# Shaping a nanobody interface with a STAS/SEC14 domain-containing protein

The target, a STAS/SEC14 domain-containing protein from Hyphobacterium: MPCTIRYLPEHNVFEMRTHGKMTVDEIAAYIPDCMARPEWNEDSQILGIASADADFSDFTIQGYSDVLIPAMVQARAGKYKGLKEAILVEKDLDLAIIKLFEMMATSGPDLKCCVFRDRDEAIAWLTSGD

The starting binder, a nanobody (VHH): QVQLVESGGGLVQAGGSLRLSCAASGYTSSIYTMGWFRQAPGKEREGVAAMAVKAGYTLYADSVKGRFTISRDKGKNTVYLQMDSLKPEDTATYYCAASDSRSRNIFGFQWGQGTQVTVSS

Folding the sequences together gives this model.
């Protein structure tokens, strides 16, 4: 159930690509793992990728709200207030599933969060000033 | 672009049932998800149940799982929330929400005006 992290120096973006069955706790842990890498800086952004074989069956609304959202909020503390969430999905069903989790998550802090089917669009959004 | 109208709220005794309806109109061909939220006085708005209308995938808050059922009419942009075994804690204003396939932004939801549900003990 590996997640791979790849740094894109041309964009200052860290890709977190996930495969197969995964848990909310695993996804939440990869954010600080990216931030611990030597290439990480205050302008870095994170692109989460759910590969075509991604399996969300162990995700719950409670886990998303109580574990994943707080991890994303904590990552944005201090000088990282500009960190965005971009989620790239490789199939239409996963787009629907992610939008449902985003819809159902507890109304919390104002997070910039977008879901994409096109990788170049996701990276352009992450590196924009919006 | 999309208008959402909720109906079916009311007063019911604990243990009772209600069925909420949400009719979408206007520019509805691109609706991708629909769902129900609720907000009790002094509390944050919380998600209750939602569905991906094309795929039929559903999610429920743990507090309502097994008691509430979201469904839709085939061929219509109407979703329902069947609420059984109601508890006083379910008292809230219930809102319908929809997103469309063209929006990537989580702020792209359209909201209804809300319908009041009151559960007396």
């Amino acid at each position: 159930m590996p997640c791979t992290i790849r740094y894109l120096p041309e964009h200052n973006v860290f890709e977190m690509r996930t495969h197969g069955k995964m848990t909310v706790d695993e996804i939440a842990a990869y954010i600080p793992d990216c931030m611990a890498r030597p290439e990480w800086n205050e302008d870095s952004q994170i692109l989460g990728i759910a590969s075509a074989d991604a399996d969300f069956s162990d995700f719950t609304i409670q886990g998303y709200s109580d574990v994943l959202i707080p991890a994303m909020v904590q990552a944005r503390a201090g000088k990282y207030k500009g960190l965005k969430e971009a989620i790239l999905v490789e199939k239409d069903l996963d787009l629907a599933i992610i939008k449902l989790f985003e819809m159902m998550a507890t109304s919390g802090p104002d997070l910039k969060c977008c879901v994409f089917r096109d990788r170049d669009e996701a990276i352009a959004w992450l590196t924009s000033g919006d | 672009q999309v208008q959402l109208v909720e109906s079916g709220g009311g007063l019911v005794q604990a243990g009772g049932s209600l069925r909420l309806s949400c009719a979408a109109s206007g520019y509805t061909s691109s609706i991708y998800t629909m769902g129900w939220f609720r907000q009790a006085p002094g509390k944050e708005r919380e998600g209750v149940a939602a569905m991906a209308v094309k795929a039929g995938y559903t999610l429920y808050a743990d507090s309502v799982k097994g008691r509430f059922t979201i469904s839709r009419d085939k061929g219509k942009n109407t979703v329902y929330l069947q609420m059984d075994s109601l508890k006083p804690e379910d008292t809230a204003t219930y809102y319908c929400a929809a997103s469309d396939s063209r929006s990537r932004n989580i702020f792209g939801f359209q909201w209804g005006q809300g319908t009041q549900v009151t559960v007396s003990s």

The site centred on a largely hydrophobic helical stretch of the target, from D92 to M104, which also carried charged K99 and E102. Target I61 and the strand from C113 to F116 lay alongside. Residues are numbered sequentially along each chain, not by an antibody scheme. All structures and effects on binding were computed rather than measured. Each round tested replacements against the best design so far, called the reference.

## The three CDR loops

Round 1 made Y32Q/A52S/L59W in CDR1 and CDR2. The starting nanobody could not be placed reliably on the target, so the old residues had no assignable contacts. Predicted affinity fell. The variant's position was also uncertain, leaving no structural explanation.

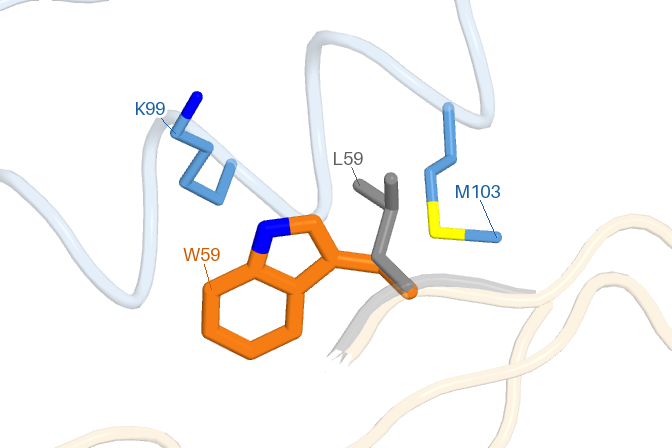
L59W near target K99 and M103, with the old binder laid onto the new pose, the old side chain gray, the new one orange and target residues blue. Here and below, any dashes link polar atoms that lie close in one sampled model; the description keeps to bonds found in a majority of the models.

Round 2 introduced S103Q/R104V/N105V into a polar stretch of CDR3 whose contacts were likewise unknown. Predicted binding was weaker. No dependable arrangement emerged, and the starting design remained the reference.

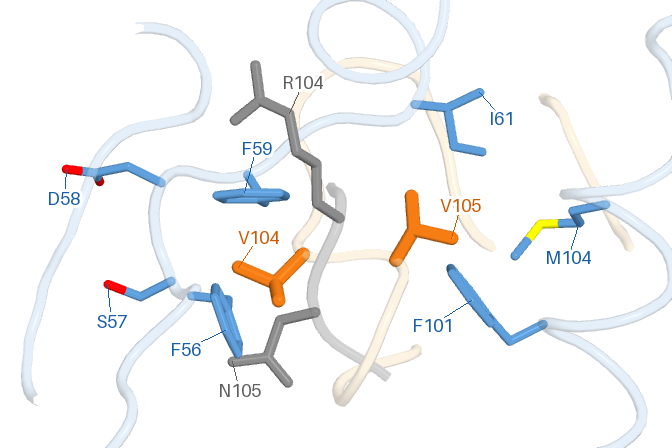
R104V/N105V near target F56, F59, I61, F101 and M104, with the old binder laid onto the new pose.

Round 3 made S99D/I106H at two other CDR3 positions without known partners. Predicted affinity rose, and the variant became the reference. The nanobody now took a defined position, with its D99 forming a salt bridge to target K99 and its H106 grazing target C114. The charge pair probably helped fix the orientation, although neither replacement was tested alone.

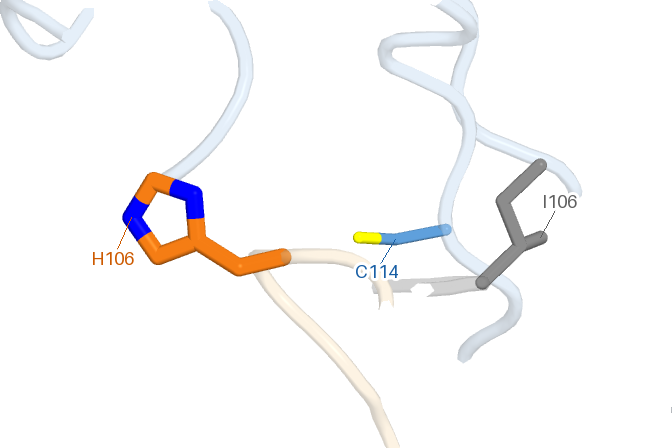
I106H beside target C114, with the old binder laid onto the new pose.

## Along the target helix

In round 4, Y32Q/R104T replaced a tyrosine resting on target L95 and an arginine lying against target C114. The pair was predicted to be tolerated, with essentially no change, and was not kept. Binder Q32 only brushed target K99, and T104 had no lasting partner. The old contacts may have contributed little, or opposing effects may have cancelled.

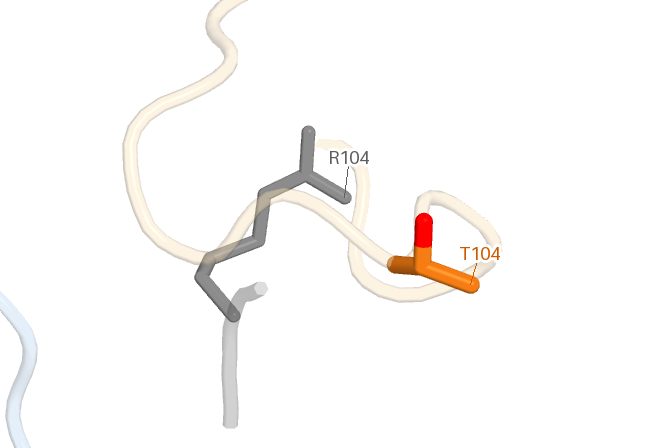
R104T, with the old binder laid onto the new pose and no target residue close enough to draw.

Round 5 made Y32E/A50V, changing the same tyrosine and a CDR2 alanine that met target M104. Predicted binding weakened, and the nanobody lost its defined placement. A carboxylate beside hydrophobic target L95 could have been unfavorable, or valine could have crowded the methionine.

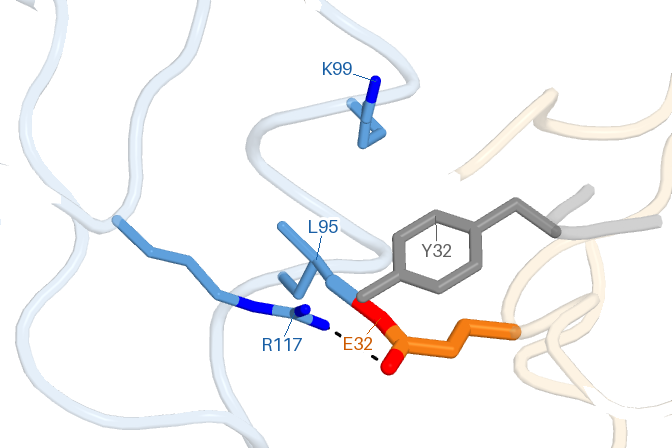
Y32E with target L95, K99 and R117.

Round 6 tested M51N alone, at a CDR2 residue in marginal contact with target L100. The replacement was predicted to be damaging, and the complex became uncertain. So small a contact hardly explained the loss; the methionine may instead have supported the loop from within, a role poorly suited to polar asparagine.

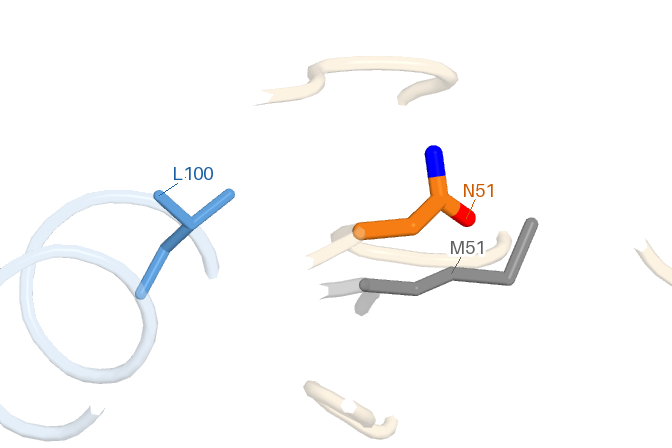
M51N beside target L100.

Round 7 combined T33I/S103R/N105Y. Binder T33 sat against target L100 and M103, S103 had no regular partner, and N105 skimmed target C114 and W125. Predicted affinity fell. New contacts could not be assigned, and although the bulkier CDR3 residues might have disturbed that loop, their effect was not isolated.

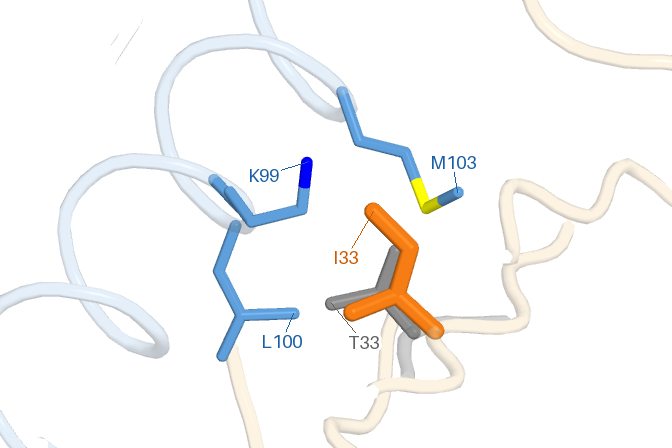
T33I with target K99, L100 and M103, the variant laid onto the earlier pose.

## CDR3 and the aromatic contacts

Round 8 made only S103N, at the CDR3 serine that lacked a steady contact. Predicted binding was weaker, and the nanobody's orientation was no longer clear. Every variant with a larger residue here had lost ground, suggesting that serine suited the loop's shape.

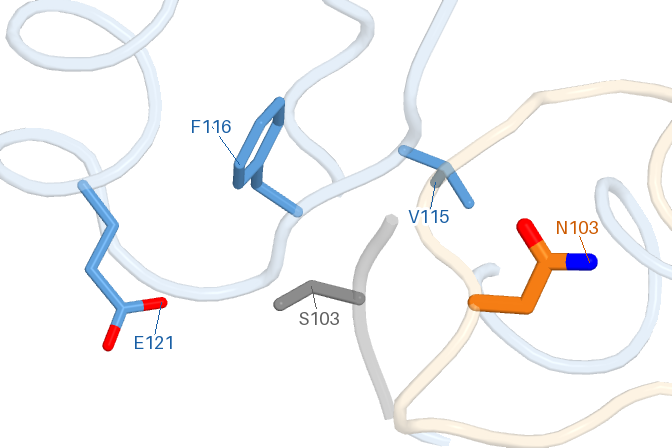
S103N near target V115, F116 and E121, the variant laid onto the earlier pose.

Round 9 exchanged aromatics through Y57F/F109W. Binder Y57 in CDR2 lay across target I97 and L100, while F109 in CDR3 met target M103. The combination was predicted to be damaging and gave no trustworthy complex. Either the missing hydroxyl or the larger indole ring could have been responsible.

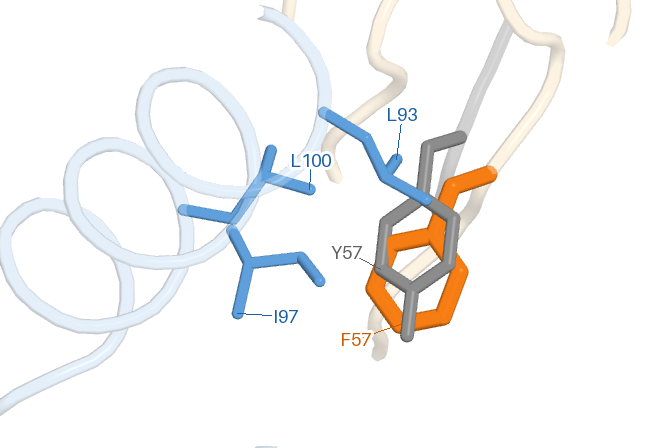
Y57F with target L93, I97 and L100.

In round 10, G35Y/Y57L/F109Y altered both aromatics again, along with a CDR1 glycine just within reach of target M103. Predicted affinity fell sharply, and the binding geometry was unresolved. Tyrosine may not have fitted where glycine had been, and leucine may have covered the helix less well than a ring.

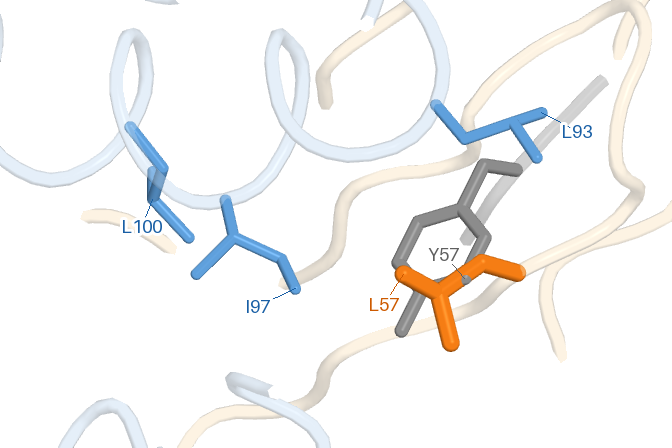
Y57L with target L93, I97 and L100.

Round 11 made T33I/K54D/F109Y. Binder T33 contacted target L100 and M103, F109 shared that methionine, and K54 in CDR2 had no consistent partner. Predicted binding was stronger, and all three replacements entered the reference. Binder I33 kept threonine's partners and also reached target K99. Binder Y109 stayed against target M103 and hydrogen-bonded to its backbone, while D54 remained unengaged. Fuller hydrophobic contact and the new bond were plausible contributors. T33I and F109Y had each appeared in a losing combination, a reminder that a group's result need not apply to each member.

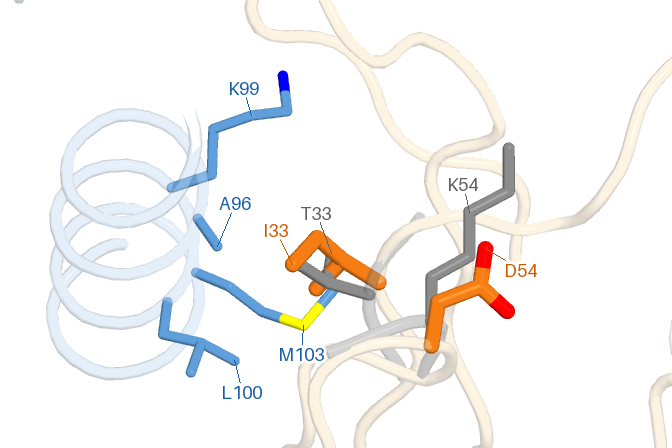
T33I/K54D with target A96, K99, L100 and M103.

## CDR2 and the neighboring loops

Round 12 tested A55V at a CDR2 alanine with no persistent target contact. The replacement was predicted to be advantageous and was carried forward. Valine lightly touched target A96. The gain belonged to this replacement, perhaps because it extended the nonpolar surface or restricted the loop's movement.

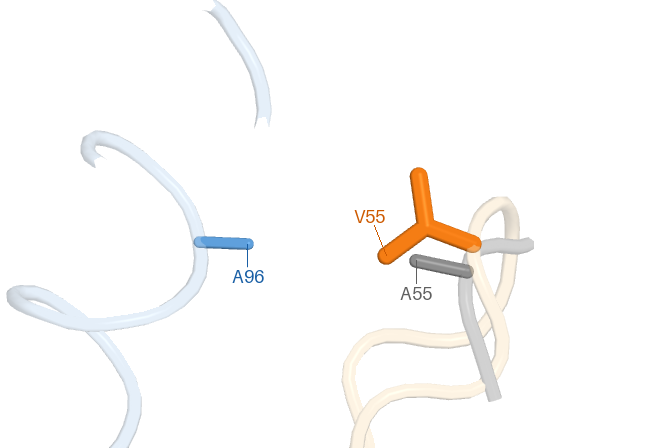
A55V beside target A96.

Round 13 introduced G35T/N105G/H106I. In this reference, binder G35 grazed target M103, N105 had no stable partner, and H106 leaned on target E102. Predicted affinity fell. Binder G105 gained a backbone-to-backbone hydrogen bond with target V115, but T35 only brushed target M103 and M104, and I106 only skimmed target C113 and C114. Binder Y32 also lost its contact with target K99. The losses along the helix may have outweighed the new bond to the strand.

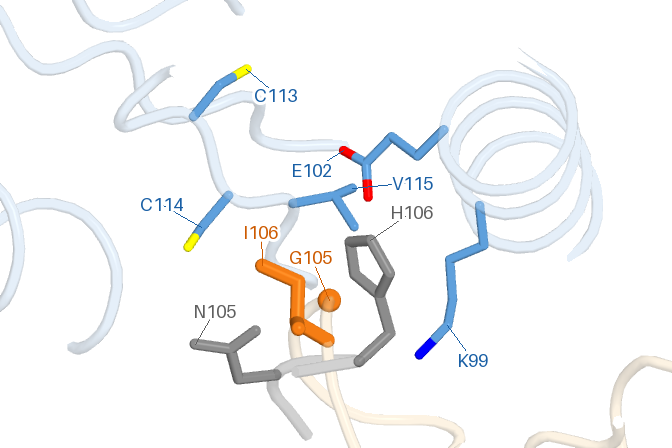
N105G/H106I with target K99, E102, C113, C114 and V115, the old binder laid onto the new pose.

Round 14 made L59F at a CDR2 leucine nestled among target I61, L100, F101 and M104. Predicted binding was much weaker. Phenylalanine retained the other partners but lost target L100. Since both side chains were hydrophobic, shape was the likely cause, with a flat ring fitting less well than branched leucine.

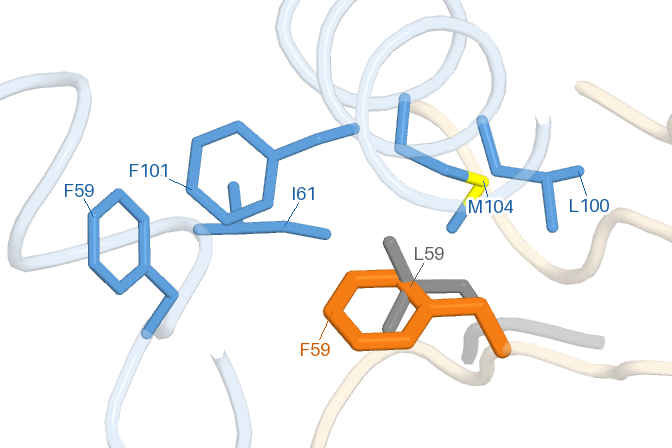
Binder L59F among target F59, I61, L100, F101 and M104.

Round 15 combined M34I/G56D. Binder M34 in CDR1 made glancing contact with target M103, and G56 in CDR2 had no steady partner. Predicted affinity rose, and both replacements were kept. Contacts at these positions were unchanged, but in CDR3 the backbone of R104 gained a hydrogen bond to target K99, and N105 settled against target V115. An indirect adjustment of the loops seemed likely, though neither replacement could be credited alone.

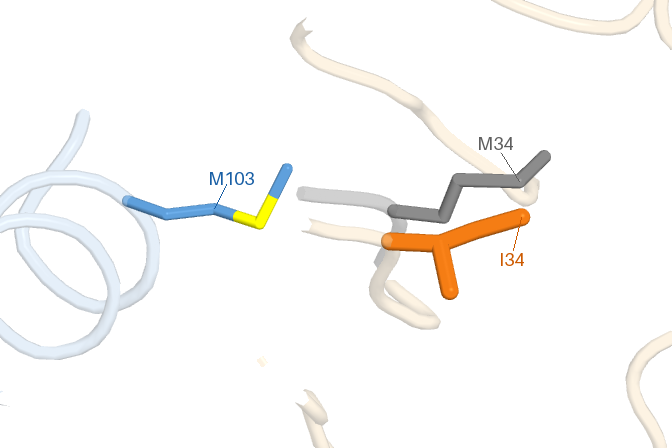
M34I beside target M103.

## The whole interface

The best design carried T33I/M34I/K54D/A55V/G56D/S99D/I106H/F109Y. Its predicted binding was far stronger than that of the starting nanobody, although the interface was modelled with only moderate confidence.

Its sequence: QVQLVESGGGLVQAGGSLRLSCAASGYTSSIYIIGWFRQAPGKEREGVAAMAVDVDYTLYADSVKGRFTISRDKGKNTVYLQMDSLKPEDTATYYCAADDSRSRNHFGYQWGQGTQVTVSS

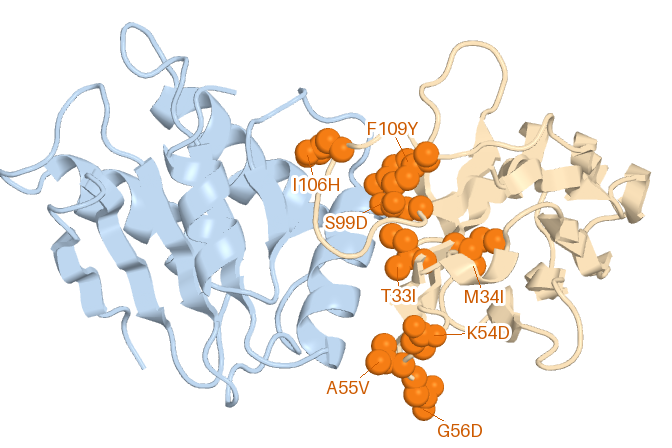
The final complex, with the target pale blue, the binder pale orange and side chains that differ from the start as orange spheres.

The predictions favored closely fitted hydrophobic coverage of the target helix. Leucine at binder position 59 suited the patch formed by target I61, L100, F101 and M104, with small A50 beside that methionine. Binder I33, framework F37 and Y109 surrounded target M103. Binder Y57 covered target L93, I97 and L100, and V55 ended up against target D92 and L93. Binder Y32 met target L95, A96 and K99, though glutamine there had been tolerated in one pairing.

Among polar contacts, the predictions favored an acidic residue at binder position 99 opposite target K99, which also hydrogen-bonded to the backbones of binder S101 and R104. Asparagine at binder position 105 linked helix and strand through hydrogen bonds to target E102 and the backbone of target C113.

The clearest replacements to avoid were L59F, M51N and S103N, each predicted to be damaging alone. Enlarging binder G35 or replacing Y57 or N105 was also disfavored, but only in combinations, so those cautions were less certain.